Client: The target is the mycobilin-producing heme oxygenase from Actinomycetota.

Target sequence: MSVVKINVLTVPQEQRETLEKRFASRAHAVESSDGFEWFELLRPVEGTDDYLVYTRWRDEASFQAWMEGPMKAAHQGGGGGPEGGERPKPAASGSTVWSFEVVQQTGPAGA

Starting nanobody, numbered sequentially: QVQLQESGGGLVQPGGSLRLSCAASGFTFSENNMYWVRQAPEKGLEWVSTIYKLRSRPYYADSVKGRFTVSRDNAKNTLYLQMNSLKPEDAAQYYCAKREEGYFFPATYYRGQGTQVTVSS

Backbone model:
Amino acid sequence: MSVVKINVLTVPQEQRETLEKRFASRAHAVESSDGFEWFELLRPVEGTDDYLVYTRWRDEASFQAWMEGPMKAAHQGGGGGPEGGERPKPAASGSTVWSFEVVQQTGPAGA
Amino acid sequence: QVQLQESGGGLVQPGGSLRLSCAASGFTFSENNMYWVRQAPEKGLEWVSTIYKLRSRPYYADSVKGRFTVSRDNAKNTLYLQMNSLKPEDAAQYYCAKREEGYFFPATYYRGQGTQVTVSS
Repeated sequence: MSVVKINVLTVPQEQRETLEKRFASRAHAVESSDGFEWFELLRPVEGTDDYLVYTRWRDEASFQAWMEGPMKAAHQGGGGGPEGGERPKPAASGSTVWSFEVVQQTGPAGA
Repeated sequence: QVQLQESGGGLVQPGGSLRLSCAASGFTFSENNMYWVRQAPEKGLEWVSTIYKLRSRPYYADSVKGRFTVSRDNAKNTLYLQMNSLKPEDAAQYYCAKREEGYFFPATYYRGQGTQVTVSS
């Protein structure tokens, strides 16, 4: 069954435009992945201060395959944090991922 | 200083069983989703299993469903993989992993040195 993965981003106010520009320049990469179904970048208005990067996938395996494709193993145990990697400075100051199964889905009438 | 140490690999015959363990330290284990991945010679990394911190239910690659069982013991900071009915195609270096999130998911994950599983025919 379809799964939803939401990257919940803590974004300082002064970095919001930067974040949105970076997503606009990258949106096309994920949409070609096998099992990809939907993407939305949601700007908070009320209820939370966090941005939500909403994605929907055919199944957990399709999401995990996509994560493995662009992802590198960062390092091995027995040392400090991720081995040798410097990450580009992100516009978000924090992130976490929420994971869901889609148990009900309804479109417009006649969909 | 995330540390992940896999153990429990070895040589088994087809149809045999192994139980892998992963000792974790340097992070709050109970607040992290945990993963098993594997790599066979000359192949890329293959996702095997996910166990979420919420523990709703584990997820498995189709190739191992019904044969492998992932579990975690948050009191011991330990992740397990029970592997039954092993096949030659299961032979690989097995890694436990946690992920570090980036805003263009996923950015990177952290893994140990791995433990070798060999299935002789």

Consultant: All structures and binding effects here are computed predictions, not measurements.

Client: Does the nanobody variant with leucine in place of Phe105 and serine in place of Pro106 show enhanced predicted affinity?

Consultant: No, comparable, so the start remains the running best. In the binder's CDR3 loop, Leu105 keeps target Trp66 but trades Asn7, Thr55 and Val97 for Val30. Ser106 only grazes target Trp66 and Met67, where proline packed. These losses cost surprisingly little.

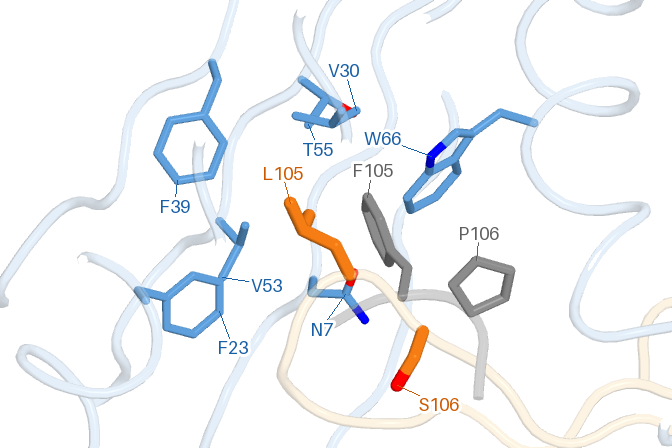
Leucine and serine in place of Phe105 and Pro106 near target Trp66, with old side chains gray, new ones orange and target residues blue. The close-ups each come from a single predicted structure, whose polar contacts are dashed; some don't hold up in repeat predictions, and the text doesn't count them.

Client: Are proline in place of Phe105 and tyrosine in place of Pro106 predicted to be beneficial, detrimental or neutral?

Consultant: Beneficial, and both carry forward. Pro105 keeps only target Trp66, while Tyr106 reaches target Arg87. Binder Phe104 leaves target Arg26 for Asn7, Trp66 and Met67, perhaps taking over its neighbors' former job.

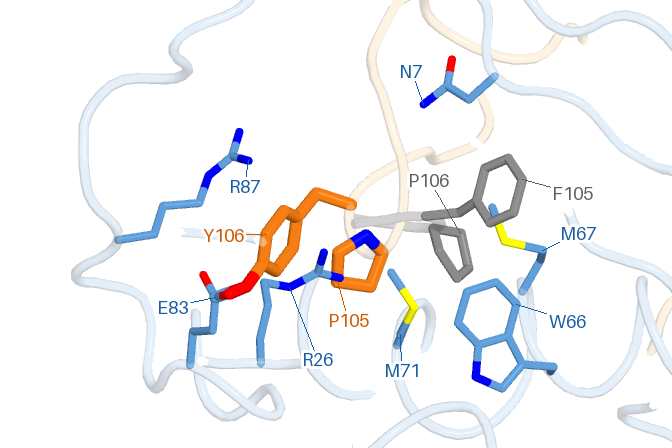
Proline and tyrosine in place of Phe105 and Pro106, with target Trp66, Met67 and Arg87.

Client: Do arginine in place of Tyr59 and asparagine in place of Arg99 weaken or strengthen predicted binding?

Consultant: They weaken it greatly and are dropped. In CDR2, Tyr59 lay against target Glu60 and hydrogen-bonded to target Glu101. In CDR3, Arg99 hydrogen-bonded to target Gln64 and formed a salt bridge with Glu68. No reliable pose emerges, and either mutation could be responsible.

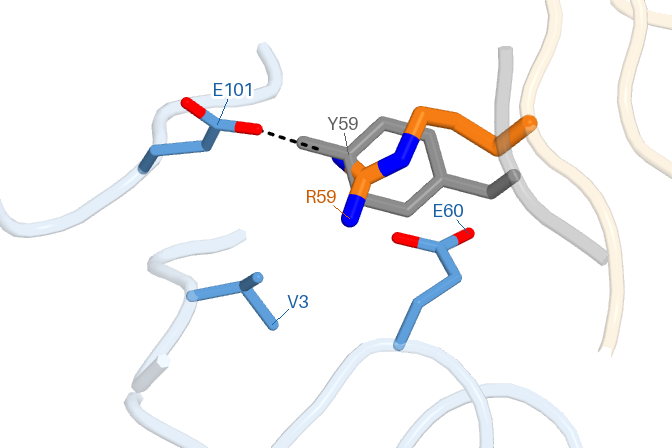
Arginine in place of Tyr59, with target Glu60 and Glu101.

Client: Does serine in place of Thr108 enhance predicted affinity over the running best?

Consultant: No, comparable, so threonine stays. This CDR3 position had no stable contact, and serine adds a hydrogen bond to the backbone of target Pro70. Binder Arg99 loses its bond to target Gln64, possibly offsetting that gain.

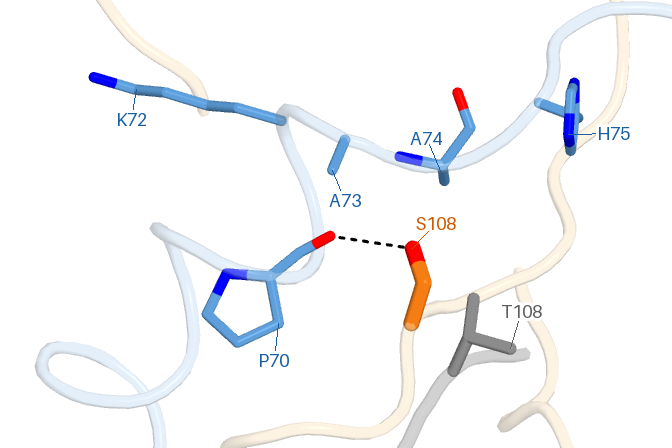
Serine in place of Thr108, with target Pro70 and His75.

Client: Which label do predictions give asparagine in place of Tyr59 with glutamate in place of Tyr106: beneficial, detrimental or neutral?

Consultant: Strongly detrimental; neither is kept. The tyrosines rested on the target's Glu60–Glu101 pair and Arg87, respectively. Losing that aromatic packing may matter, but the new pose is too uncertain to interpret.

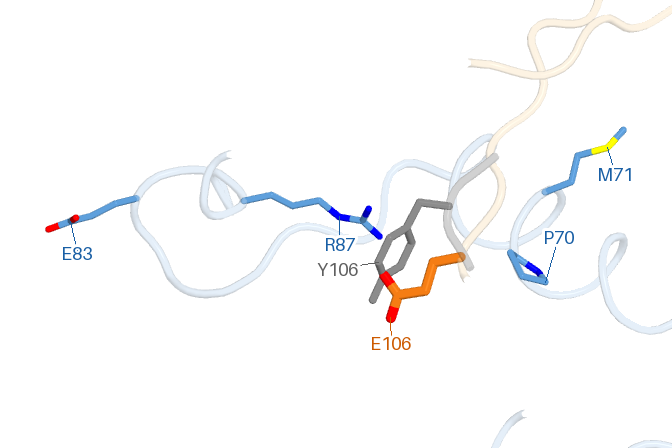
Glutamate in place of Tyr106, with target Glu83 and Arg87.

Client: Does serine in place of Tyr109 weaken or strengthen modelled binding?

Consultant: It strengthens it and joins the running best. This CDR3 tyrosine packed against and hydrogen-bonded to target Glu68, whereas serine just brushes target His75. Binder Tyr106 gains target Met71, so a smaller residue may let the loop settle better.

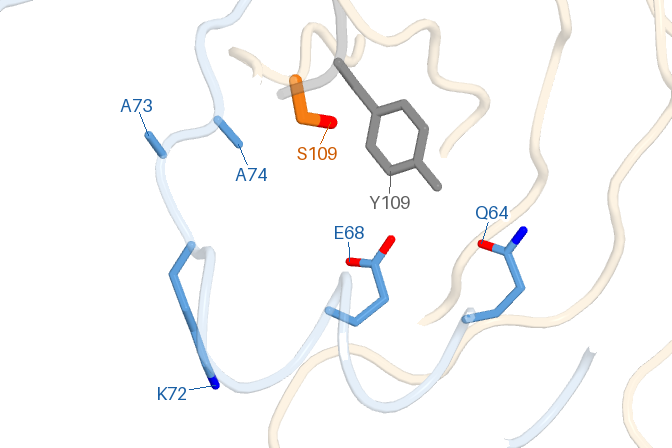
Serine in place of Tyr109, with target Glu68 and Lys72.

Client: Is predicted affinity enhanced by phenylalanine in place of Pro105 with isoleucine in place of Thr108?

Consultant: No, comparable, so neither carries forward. Proline touched target Trp66 and Met71; in a shifted pose, phenylalanine keeps Trp66 and spreads across target strands, including Asn7, Val53 and Val97. Ile108 finds no lasting partner. Binder Tyr103 loses its backbone bond to target Ser95, perhaps cancelling the extra packing.

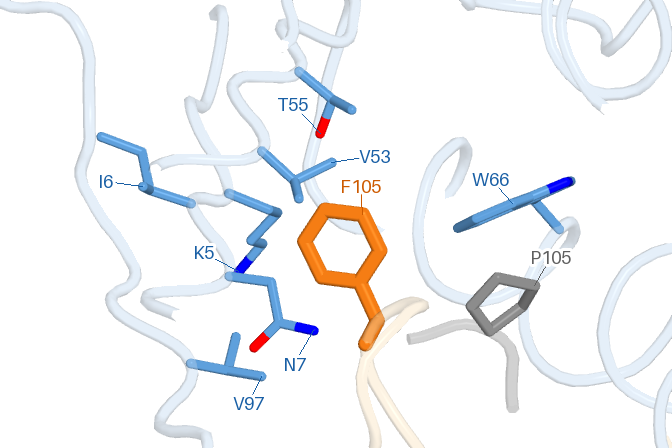
Phenylalanine in place of Pro105 near target Val53 and Trp66, with the old binder overlaid on the new pose.

Client: Is tryptophan in place of Arg99 expected to be beneficial, detrimental or neutral?

Consultant: Highly detrimental, so arginine stays. The pose shifts, and tryptophan contacts target Phe63 and Met67 but loses the Gln64 hydrogen bond and Glu68 salt bridge. Aromatic bulk apparently cannot replace that polar pairing.

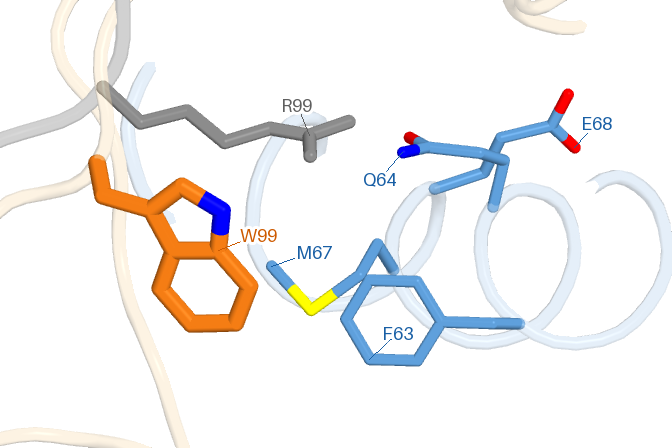
Tryptophan in place of Arg99, with target Phe63, Gln64, Met67 and Glu68.

Client: Do histidine in place of Tyr59 and serine in place of Thr108 weaken or strengthen computed binding?

Consultant: They weaken it sharply and are discarded. Histidine retains tyrosine's packing with target Glu60 and hydrogen bond to target Glu101, but no longer packs against the latter. Ser108 skims target His75. Serine alone was neutral earlier, making histidine the likelier cause.

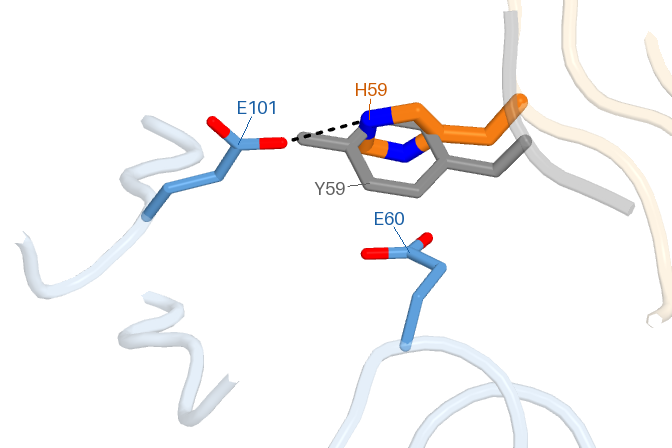
Histidine in place of Tyr59, with target Glu60 and Glu101.

Client: Does the variant with glutamine in place of Gly102 and tyrosine in place of Ser109 show enhanced predicted affinity?

Consultant: No, much diminished; the running best stands. In CDR3, Gln102 turns glycine's faint contact with target Ser95 into a backbone bond, while binder Tyr103 loses its own bond there. Tyr109 hardly reaches target Gln64 and Glu68. It undoes an earlier improvement, so glutamine's share is unclear.

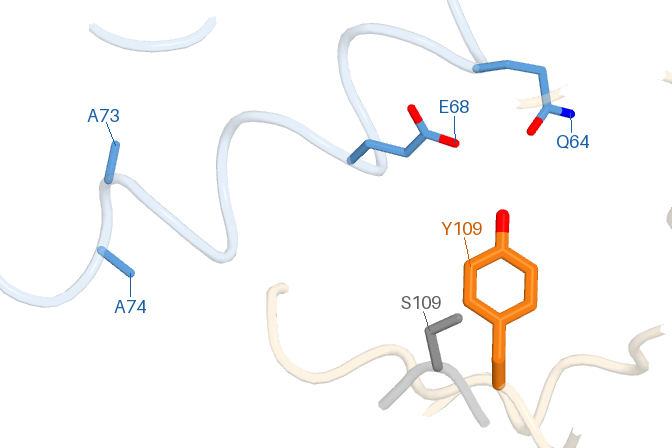
Tyrosine in place of Ser109, with target Gln64 and Glu68.

Client: Choose one predicted label for isoleucine in place of Thr50 with phenylalanine in place of Pro105: beneficial, detrimental or neutral.

Consultant: Beneficial; both enter the running best. Position 50, in CDR2, exchanges a hydrogen bond to target Gln64 for packing against Glu60. The pose shifts, Phe105 again covers the target strands, and binder Gly102 and Tyr103 gain backbone bonds to target Asn7. Phenylalanine brought no gain alongside Ile108, suggesting Ile50 contributes, though neither mutation is isolated.

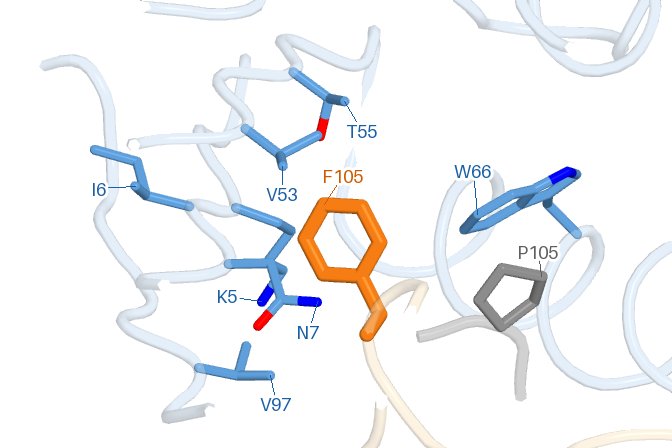
Phenylalanine in place of Pro105 near target Asn7, Trp66 and Val97, with the old binder overlaid on the new pose.

Client: Does histidine in place of Phe104 weaken or strengthen predicted binding?

Consultant: It weakens it, so phenylalanine stays. That CDR3 ring sat among target Phe23, Trp66 and Met71, whereas histidine meets target Ser95 in a shifted pose. It is probably too polar for the hydrophobic patch.

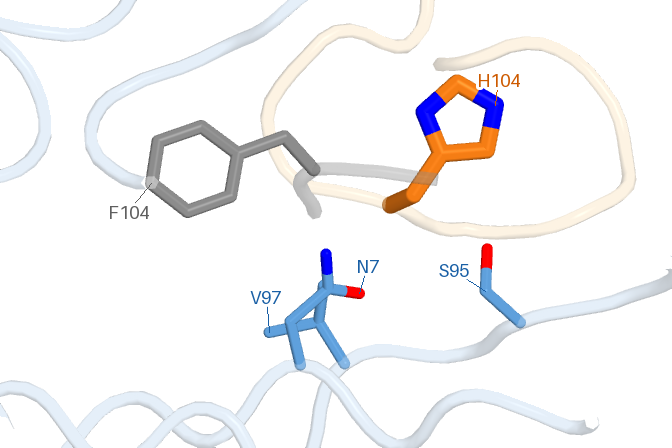
Histidine in place of Phe104 near target Asn7, Ser95 and Val97, with the old binder overlaid on the new pose.

Client: Do asparagine in place of Arg99 and methionine in place of Phe105 enhance modelled affinity?

Consultant: No, it is diminished, and both are dropped. The pose shifts, with the short, neutral Asn99 losing target Gln64 and Glu68, and Met105 holding only target Trp66. Either loss could account for the decline.

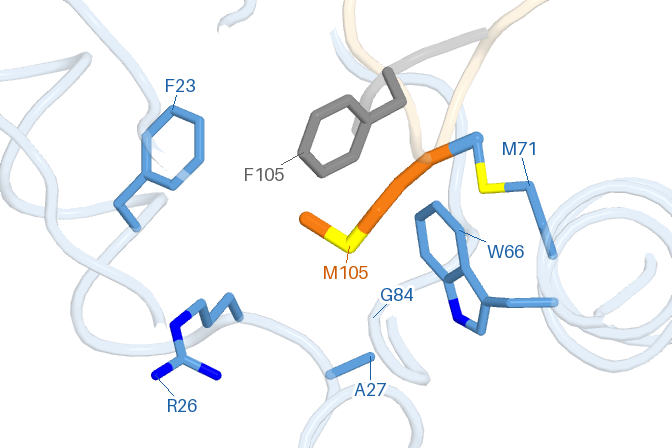
Methionine in place of Phe105 near target Phe23, Trp66 and Met71, with the old binder overlaid on the new pose.

Client: Are glutamate in place of Ile50 and tryptophan in place of Tyr52 predicted to be beneficial, detrimental or neutral?

Consultant: Severely detrimental; neither is kept. Ile50 touched target Glu60, and Tyr52, also in CDR2, hydrogen-bonded to target Lys5 and Glu60. Glutamate may repel that acid, and tryptophan lacks tyrosine's hydroxyl, but there is no trustworthy pose to check either idea.

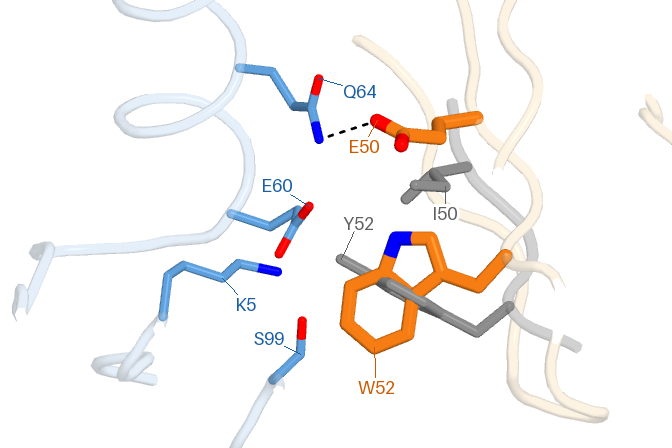
Glutamate and tryptophan in place of Ile50 and Tyr52, with target Lys5 and Glu60.

Client: Do arginine in place of Tyr59 and valine in place of Arg99 weaken or strengthen expected binding?

Consultant: They weaken it greatly, so the running best stands. No dependable pose is found. Valine cannot form the salt bridge to target Glu68, and offering a positive charge to target Glu60 and Glu101 evidently fails to compensate.

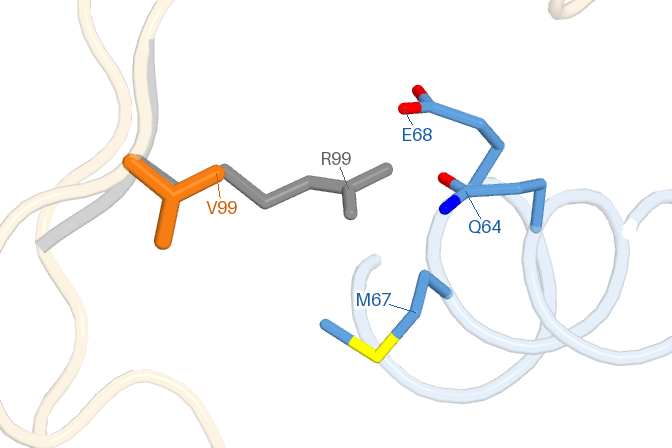
Valine in place of Arg99 near target Gln64, Met67 and Glu68, with the variant overlaid on the earlier pose.

Client: Does phenylalanine in place of Thr108 enhance predicted affinity?

Consultant: No, comparable, and threonine remains. Neither side chain consistently touches the target, which probably explains the tolerance.

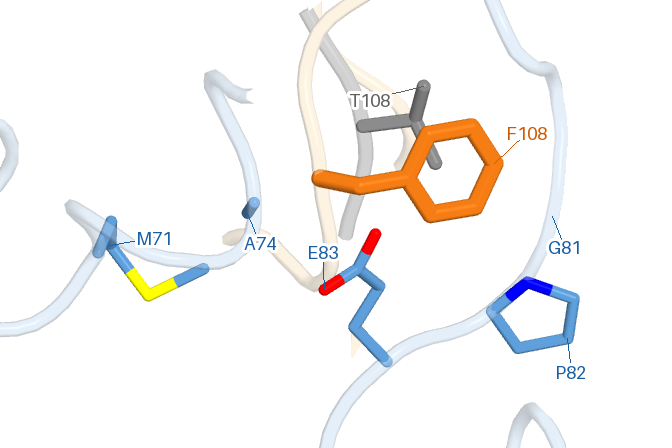
Phenylalanine in place of Thr108, with target Met71 and Pro82.

Client: Is leucine in place of Ile50 predicted to be beneficial, detrimental or neutral?

Consultant: Detrimental, so isoleucine stays. Both rest against target Glu60, although binder Arg99 loses target Met67. Branching may matter, but the contacts do not clearly explain this result.

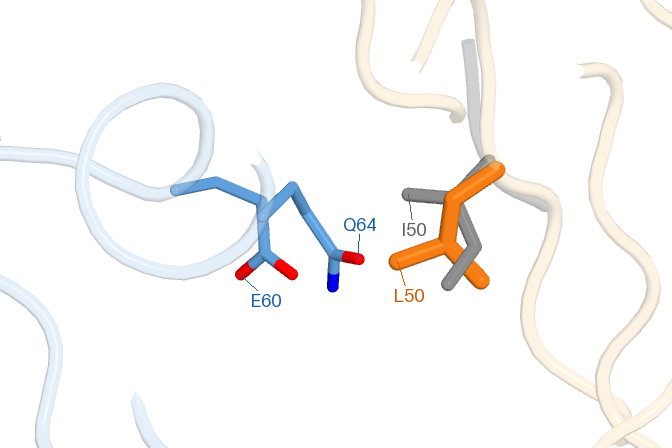
Leucine in place of Ile50, with target Glu60 and Gln64.

Client: Which design is best overall?

Consultant: This one: QVQLQESGGGLVQPGGSLRLSCAASGFTFSENNMYWVRQAPEKGLEWVSIIYKLRSRPYYADSVKGRFTVSRDNAKNTLYLQMNSLKPEDAAQYYCAKREEGYFFYATSYRGQGTQVTVSS

It carries isoleucine in place of Thr50, tyrosine in place of Pro106 and serine in place of Tyr109, with Phe105 restored. Its predicted binding is far better than the start's, with moderate confidence in the interface.

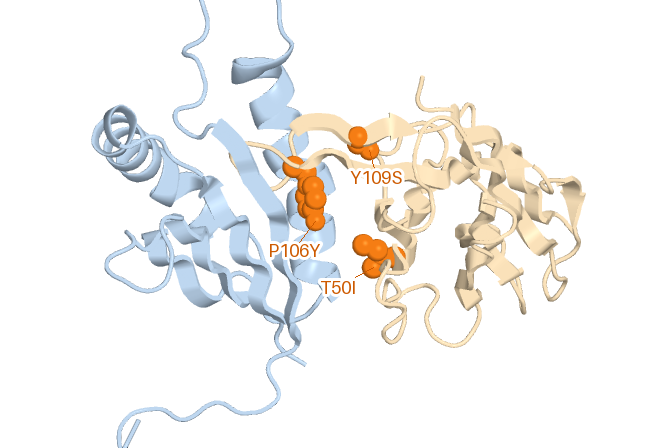
The final complex, target pale blue and binder pale orange, with side chains that differ from the start as orange spheres.

Client: What does this target want from a binder?

Consultant: The predictions favor CDR2 tyrosines at 52 and 59, combining packing with hydrogen bonds to target Lys5, Glu60 and Glu101, and isoleucine at 50. They favor binder Arg99 facing target Gln64 and Glu68. Every variant replacing Tyr59 or Arg99 fares worse, though most carry a second mutation.

In CDR3, they favor aromatics on hydrophobic surfaces: Phe104 against target Phe23, Trp66 and Met71, Phe105 across the strands, and Tyr106 against target Phe63, Met67 and Val97. The value of Phe105 seems to depend on accompanying mutations. Binder Gly102 and Tyr103 supply backbone bonds to target Asn7, position 109 prefers serine to tyrosine, and 108 is tolerant.

They argue against tryptophan at 99, histidine at 104, leucine at 50 and, less certainly, an acid beside target Glu60. Extra contacts alone do not ensure better predicted binding.